Student: A phenylalanine on a helix, with acidic residues nearby, stands out at this site on the DUF7673 domain-containing protein from Rhodanobacter. The binder is a nanobody, and both chains are numbered sequentially.

Target: MAIPDLSVIISAPAEHDPTQPTPEELAAMHHLAEVALGNSGQASRCANFLLAWADADSFGAYDPTDIWACDPTVIRDTVTVFGLIARVSECPELLDPTIRDELAAIATKWRR

Starting nanobody: EVQLVESGGGLVQAGGSLRLSCVASGISILSVRLAWYRQPPGNERDWVATISYGITKYADSVKGRFTVSRDNAKNTLYLQMNSLEPEDTATYYCWDKARRIWGQGTLVTVSS

A model of the two together, with the target as the first chain:
């Protein structure tokens, strides 16, 4: 898999509403949430990323070097979601209401 | 139109209790990052408490006396205020962090 070009990640396809997540971006968000709720060695890294986006004031900032300890699929999904964050400048719960319960569970599991 | 409406303020004797309510209307997506602020007469708004994805935090000045809770079915945020002191006199505001909207405020006056 080629490393995604950030300019492509930031720019949504022409026929897609640029203010909404693409199906790929939604899948990336939920995969990271699934990993964060799991027991793998990278679970806390995914949690750090998602919780910082959700509410860094409450949960702390993200250290971008966390990505160094992640599998290639998690790295790709993190970059994909960061492109979404850059493109729409919006909270995850307003972009996809279905992430709310996962984020609440992640926040409970990884309390800072 | 999303609106936040606070209620439950009033005059109370020192040592007393009040429960404030903040009702959110016009919301199609549940608010999960909410806060209480207060503005003492002639002063700036001060943070009181936050609930973010079910995780609560409190200002030191109110810890142990104030409790935040939510009723998701009624889309209502509560602030239970016990052991009130004259220094708690303020207009209390509800804040939706994701939508960056304030309520109109409810006045609490604590007399000696």
């Amino acid at each position: 898999m080629a490393i995604p070009d950030l300019s492509v990640i930031i720019s949504a396809p022409a026929e897609h509403d640029p203010t909404q997540p693409t199906p790929e971006e939604l899948a990336a968000m939920h995969h990271l949430a699934e990993v964060a709720l799991g027991n793998s060695g990278q679970a806390s890294r995914c949690a750090n990323f998602l919780l910082a986006w959700a509410d860094a004031d409450s949960f702390g900032a993200y250290d971008p070097t966390d990505i160094w300890a992640c599998d290639p699929t998690v790295i790709r999904d993190t970059v994909t979601v960061f492109g979404l964050i850059a493109r729409v400048s919006e909270c995850p719960e307003l972009l996809d209401p279905t992430i709310r319960d996962e984020l609440a569970a992640i926040a409970t599991k990884w309390r800072r | 139109e999303v609106q936040l409406v606070e209620s439950g303020g009033g005059l109370v004797q020192a040592g007393g209790s009040l429960r404030l309510s903040c009702v959110a209307s016009g919301i199609s997506i549940l608010s999960v990052r909410l806060a209480w602020y207060r503005q003492p007469p002639g002063n700036e708004r001060d943070w009181v408490a936050t609930i973010s994805y079910g995780i609560t935090k409190y200002a030191d000045s109110v810890k142990g006396r104030f409790t935040v809770s939510r009723d998701n079915a009624k889309n209502t945020l509560y602030l239970q205020m016990n052991s009130l002191e004259p220094e708690d006199t303020a207009t209390y505001y509800c804040w939706d962090k994701a939508r960056r909207i304030w309520g109109q405020g409810t006045l609490v006056t604590v007399s000696s």

How do they meet?

Tutor: Every structure and outcome here is computed, and none is measured. That phenylalanine is the target's Phe59, and the nanobody's CDR2 loop rests against it. CDR1 reaches the target's Glu93 and Arg100, while CDR3 meets its Asp55 and Leu94.

Student: With the starting nanobody as the current lead, what does serine in place of Val32 do in CDR1?

Tutor: The predicted effect is negative. Valine packs against the target's Glu93 and Arg100, whereas the serine variant has no reliable pose. Losing that packing may matter in this setting, but there are no new contacts to judge by.

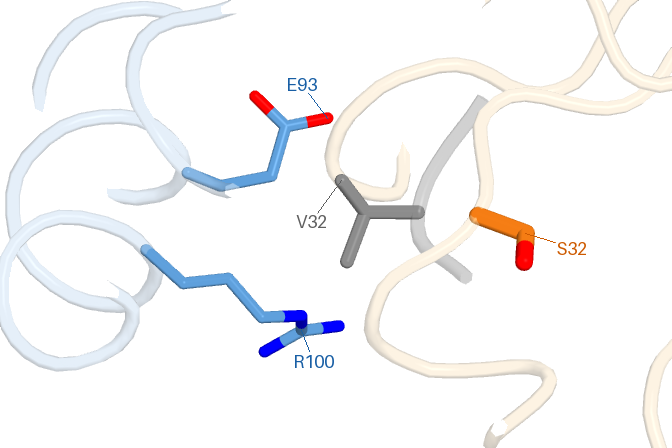
Serine in place of Val32 near the target's Glu93 and Arg100, with the old side chain gray, the new one orange and target residues blue. These views use one predicted model apiece and draw its polar contacts as dashes; the text follows the consensus of the predictions, so the two can differ.

Student: How about isoleucine in place of Leu30 in CDR1, with aspartate in place of Ser52 in CDR2?

Tutor: That pair is far inferior by the score, and its placement is uncertain. Leu30 only grazes the target's Arg100, but Ser52 hydrogen-bonds to the target's Asp55 and packs on its Phe59. Facing one carboxylate with another could cause repulsion, though neither edit is isolated.

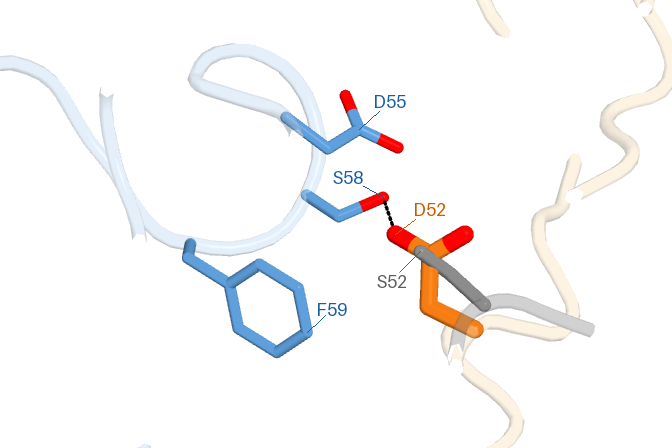
Aspartate in place of Ser52, with the target's Asp55, Ser58 and Phe59.

Student: And glutamate in place of Ile55, in CDR2?

Tutor: It is expected to be a much weaker binder. Isoleucine lies against the target's Phe59 and Ala107, and with glutamate no dependable pose emerges. A charged group probably gives up water for little return on that nonpolar patch.

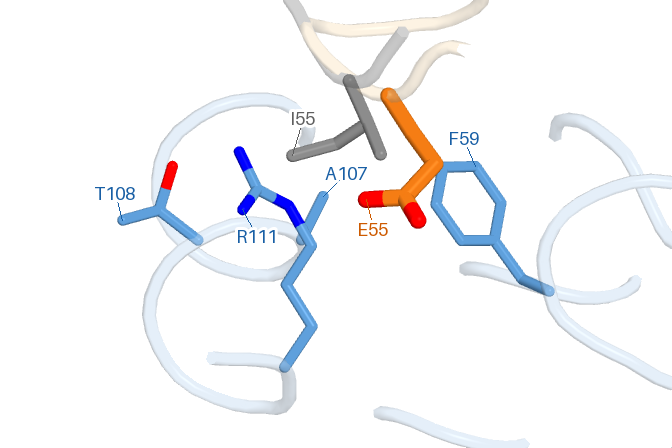
Glutamate in place of Ile55, with the target's Phe59, Ala107, Thr108 and Arg111.

Student: What happens with tyrosine in place of Leu30?

Tutor: The variant is inferior by the score. Where leucine hardly reaches the target's Arg100, tyrosine packs on it and hydrogen-bonds to the target's Asp101. However, the binder's Ile29 loses touch with the target's Pro97, so the new contacts may come at the expense of the loop's fit.

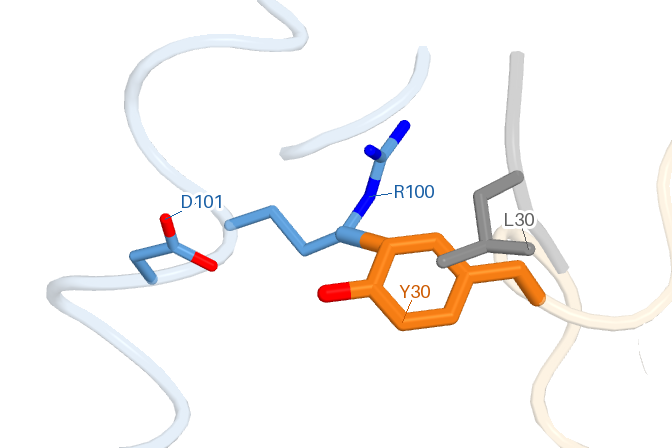
Tyrosine in place of Leu30, with the target's Arg100 and Asp101.

Student: Next door, what about valine in place of Ile29?

Tutor: The prediction is a weaker binder. Isoleucine touches the target's Leu94, Pro97 and Arg100, while valine keeps no consistent contact. One carbon shorter, it probably cannot reach.

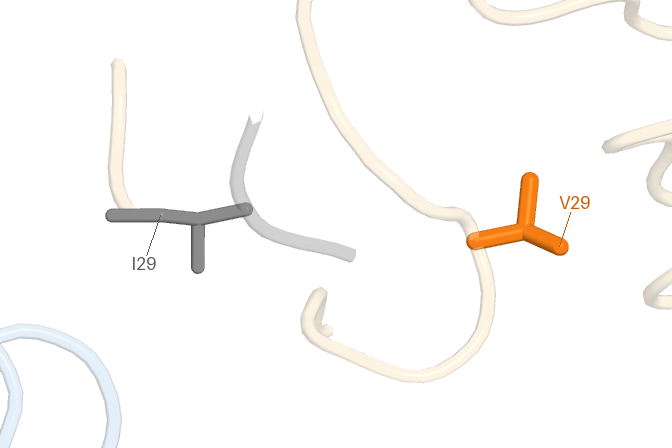
Valine in place of Ile29, with the old binder laid onto the new pose and no target residue close enough to draw.

Student: This round combines isoleucine in place of Leu30 with lysine in place of Tyr53, in CDR2.

Tutor: The predicted effect is strongly negative, with no trustworthy pose. Tyr53 packs against the target's Ala54, Phe59, Leu103 and Ala104 and hydrogen-bonds to its Glu93. A slender, charged lysine seems a poor replacement for that ring, although a cost from the peripheral edit at 30 cannot be excluded.

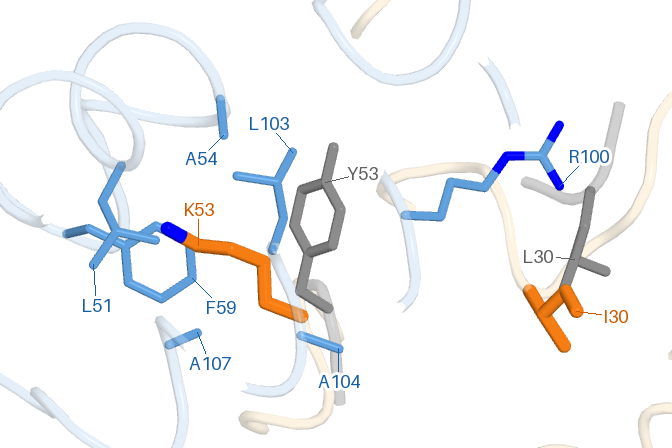
Lysine in place of Tyr53 with isoleucine in place of Leu30, laid onto the earlier pose near the target's Ala54, Phe59, Leu103 and Ala104.

Student: How does tyrosine in place of Ile55 fare?

Tutor: By the score it is far inferior, and the complex is no longer modelled with confidence. Tyrosine may be too bulky for the spot isoleucine occupies against the target's Phe59 and Ala107. Taken with glutamate, this suggests a preference for a compact, nonpolar side chain.

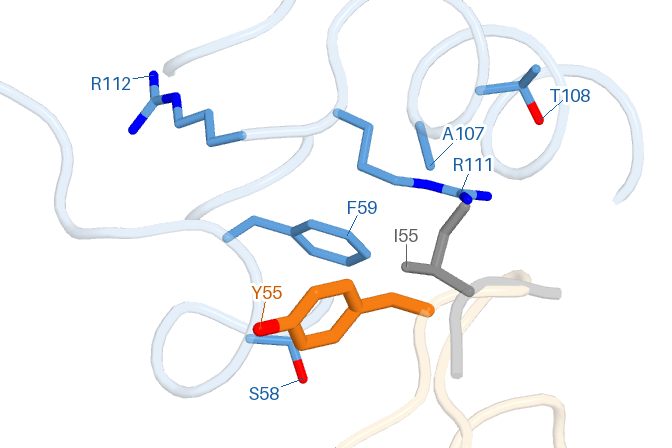
Tyrosine in place of Ile55, with the target's Phe59, Ala107, Thr108 and Arg111.

Student: And phenylalanine in place of Lys57, also in CDR2?

Tutor: That is expected to be a much stronger binder, and it becomes the current lead. Lysine hydrogen-bonds to the backbone of the target's Ser58, while phenylalanine packs on both Ser58 and Phe59. Covering more of the target's aromatic ring probably outweighs the lost bond, for which water can compete.

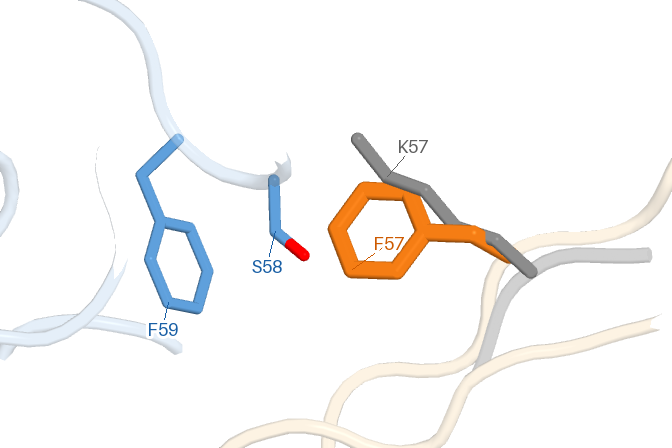
Phenylalanine in place of Lys57, with the target's Ser58 and Phe59.

Student: On that design, what does asparagine in place of Tyr53 give?

Tutor: A large negative predicted effect, and no settled pose. In the current lead, tyrosine touches the target's Ala54, Phe59, Glu93, Arg100, Leu103 and Ala104, with a hydrogen bond to Glu93. Asparagine can form hydrogen bonds too, but is probably too short and polar to fill this space.

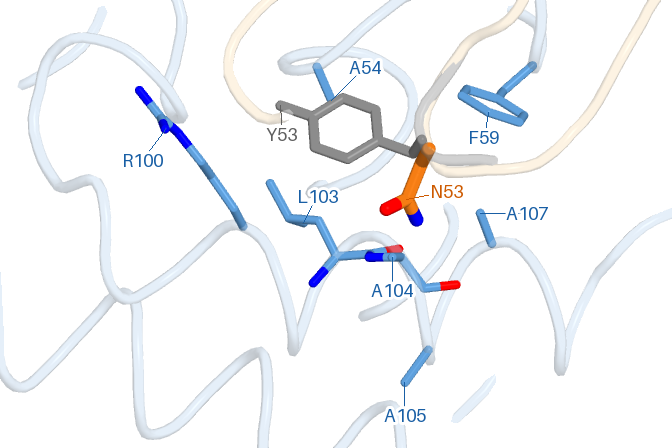
Asparagine in place of Tyr53, laid onto the earlier pose near the target's Ala54, Phe59, Leu103 and Ala104.

Student: What about two CDR1 edits, arginine in place of Ile29 and lysine in place of Arg33?

Tutor: Together they are superior by the score, and both join the current lead. Like arginine before it, Lys33 hydrogen-bonds to the target's Ala54 backbone, packs on its Asp55 and forms a salt bridge with its Glu93. It also trades packing on the target's Ala54 for Cys91. Arg29 gives up isoleucine's packing on the target's Pro97 and Arg100 and brings a like charge near Arg100, while the binder's Tyr53 stops packing on Glu93. These contacts do not readily explain the gain, and neither edit can be credited alone.

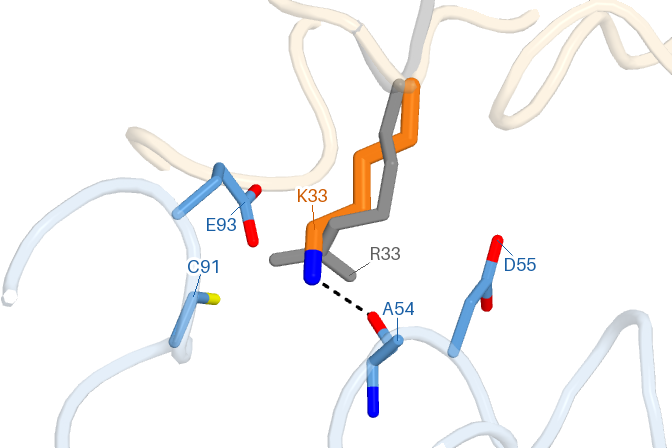
Lysine in place of Arg33, with the target's Ala54, Asp55, Cys91 and Glu93.

Student: What follows from arginine in place of Ser52?

Tutor: A much weaker binder is expected, with no convincing pose. Arginine could in principle pair with the target's Asp55, but serine already bonds to it while lying against the target's Phe59. There may be no room for a long side chain.

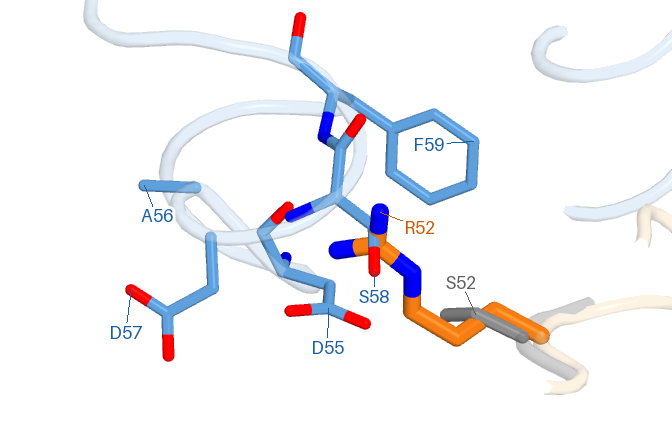
Arginine in place of Ser52, laid onto the earlier pose near the target's Asp55, Asp57, Ser58 and Phe59.

Student: And tyrosine in place of Ser52?

Tutor: This variant is far inferior by the score and cannot be placed reliably. Tyrosine keeps a hydroxyl, but carries it beyond a large ring, probably overshooting the target's Asp55 and crowding its Phe59.

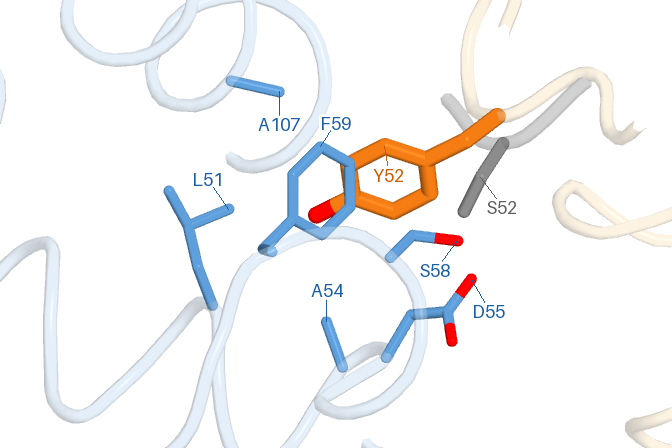
Tyrosine in place of Ser52, laid onto the earlier pose near the target's Ala54, Asp55, Ser58 and Phe59.

Student: Going smaller, what about glycine in place of Ser52?

Tutor: The predicted effect is again strongly negative, and the pose is uncertain. Glycine lacks the side chain that serine offers the target's Asp55 and Phe59, and it may loosen the loop. Smallness alone appears insufficient.

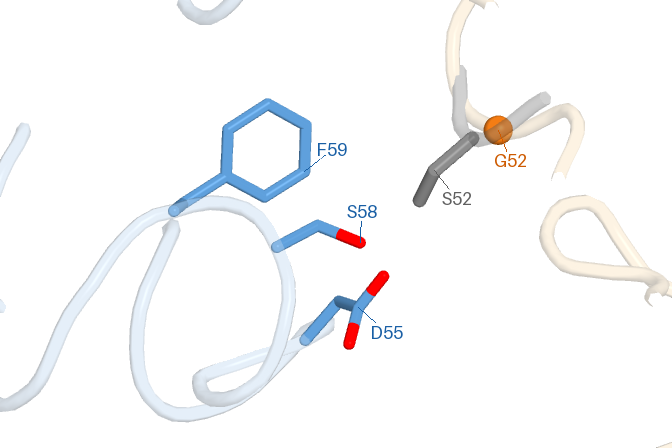
Glycine in place of Ser52, with the target's Asp55, Ser58 and Phe59.

Student: Now take tyrosine in place of Lys33 together with asparagine in place of Tyr53.

Tutor: The pair is expected to bind much more weakly, and no credible pose appears. It removes both the lysine's salt bridge to the target's Glu93 and the ring that packs among its Ala54, Phe59, Leu103 and Ala104. Asparagine alone is already very costly in the predictions, so this says little about tyrosine at 33.

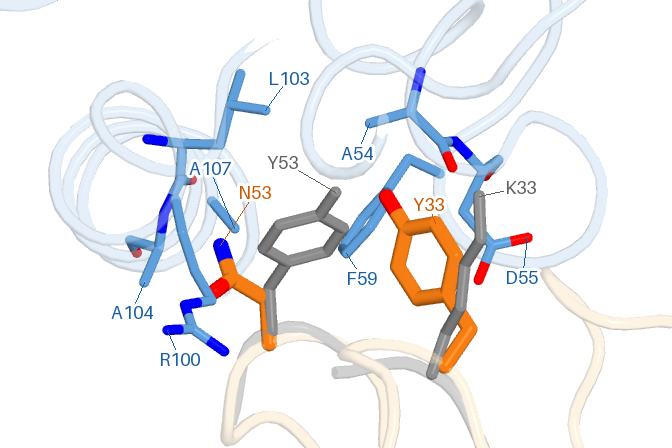
Asparagine in place of Tyr53 with tyrosine in place of Lys33, laid onto the earlier pose near the target's Ala54, Asp55, Phe59 and Leu103.

Student: How about leucine in place of Arg29, with glutamine in place of Lys97 in CDR3?

Tutor: By the score, that is far inferior. Leucine removes the like charge near the target's Arg100 but scarcely touches that residue. Lys97 has a salt bridge to the target's Asp55 and a hydrogen bond to its Ser58, whereas glutamine makes only a hydrogen bond to Asp55. The lost charge pairing is a plausible cause, though the edits are not separated.

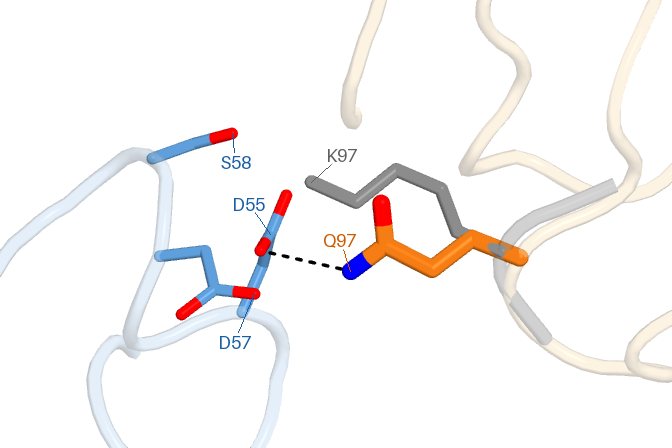
Glutamine in place of Lys97, with the target's Asp55, Asp57 and Ser58.

Student: And arginine in place of Tyr53, with threonine in place of Ile55?

Tutor: Their predicted effect is large and negative, leaving the docking uncertain. Both original residues pack on the target's Phe59, with tyrosine also covering its Leu103 and Ala104, and isoleucine its Ala107. More polar replacements probably suit this surface poorly, but the share of each is unknown.

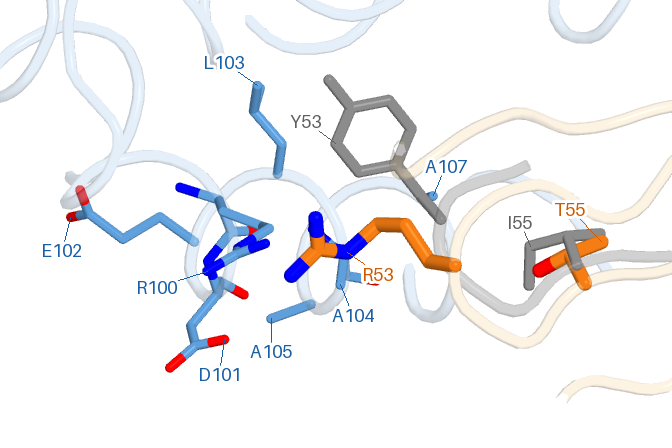
Arginine in place of Tyr53 with threonine in place of Ile55, laid onto the earlier pose near the target's Arg100, Leu103, Ala104 and Ala107.

Student: Serine in place of Val32 comes up again, now alongside Arg29, Lys33 and Phe57. What happens?

Tutor: This time a stronger binder is expected, and it becomes the current lead. Valine's packing on the target's Glu93 and Arg100 gives way to hydrogen bonds with Glu93, one involving backbone. The binder's Lys33 loses its salt bridge to that glutamate, while its Arg99 gains packing on the target's Leu94. The same edit hurts the starting design's score, so the intervening edits may let serine take up this bonding position, though which of them matters is unclear.

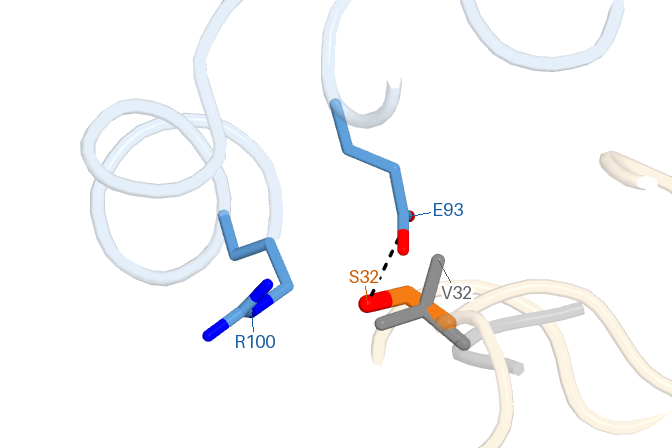
Serine in place of Val32, with the target's Glu93 and Arg100.

Student: With Ser32 present, what does glycine in place of Ser52 do?

Tutor: It remains far inferior by the score. Here there is a pose to inspect: the hydrogen bond to the target's Asp55 is gone, and glycine only brushes its Phe59. That supports the inference that serine's side chain matters.

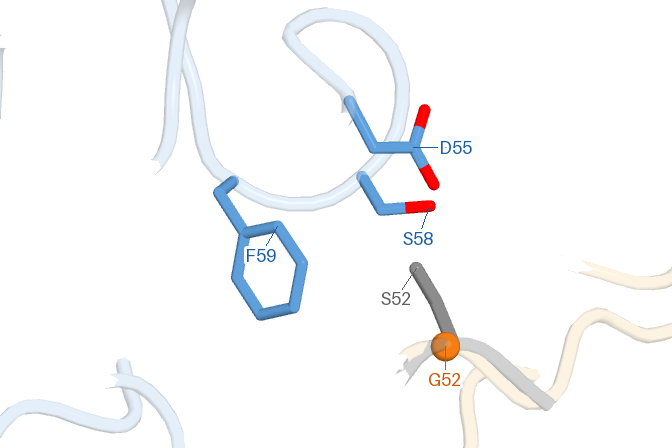
Glycine in place of Ser52, with the target's Asp55, Ser58 and Phe59.

Student: What about glutamate in place of Lys33, with valine in place of Phe57?

Tutor: Expect a much weaker binder. Lysine's bond to the target's Ala54 backbone and its packing on the target's Asp55 and Cys91 disappear, leaving a negative charge near the target's Asp55 and Glu93. Valine loses phenylalanine's hold on the target's Ser58 and Phe59. The binder's Lys97 gains a salt bridge to the target's Asp57 but drops its bond to Ser58. Repulsion and lost packing could both contribute.

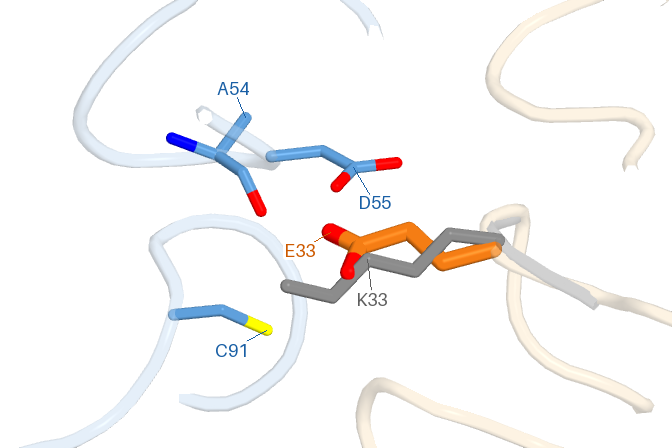
Glutamate in place of Lys33, with the target's Ala54, Asp55 and Cys91.

Student: Which design is best overall?

Tutor: The one with arginine in place of Ile29, serine in place of Val32, lysine in place of Arg33 and phenylalanine in place of Lys57. It is far superior to the start by the score, and its interface is predicted with confidence.

Its sequence: EVQLVESGGGLVQAGGSLRLSCVASGISRLSSKLAWYRQPPGNERDWVATISYGITFYADSVKGRFTVSRDNAKNTLYLQMNSLEPEDTATYYCWDKARRIWGQGTLVTVSS

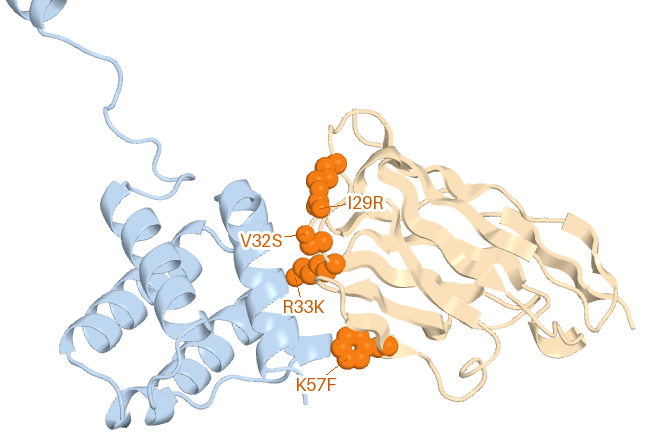
The whole final complex, with the target pale blue, the binder pale orange and side chains that differ from the start as orange spheres.

Student: So what does this target want from a binder?

Tutor: The predictions favor close packing around the target's Phe59: tyrosine at binder position 53, reaching the target's Leu103 and Ala104, a compact isoleucine at 55 against its Ala107, and phenylalanine at 57 over its Ser58. At binder position 52 they favor serine, small yet able to hydrogen-bond to the target's Asp55.

Beside the target's acidic Asp55 and Glu93, they appear to favor positive side chains at binder positions 33 and 97, although that evidence comes from paired edits. Serine at 32 suits Glu93, but only in the later design. The binder's Ala98 and Arg99 cover the target's Leu94 and go untested, and the separate value of its Arg29 is unknown.

The predictions argue against bulk or glycine at binder position 52, losing the ring at 53, glutamate or tyrosine at 55, valine at 29 and tyrosine at 30. Acidic side chains facing the target's Asp55 also look best avoided.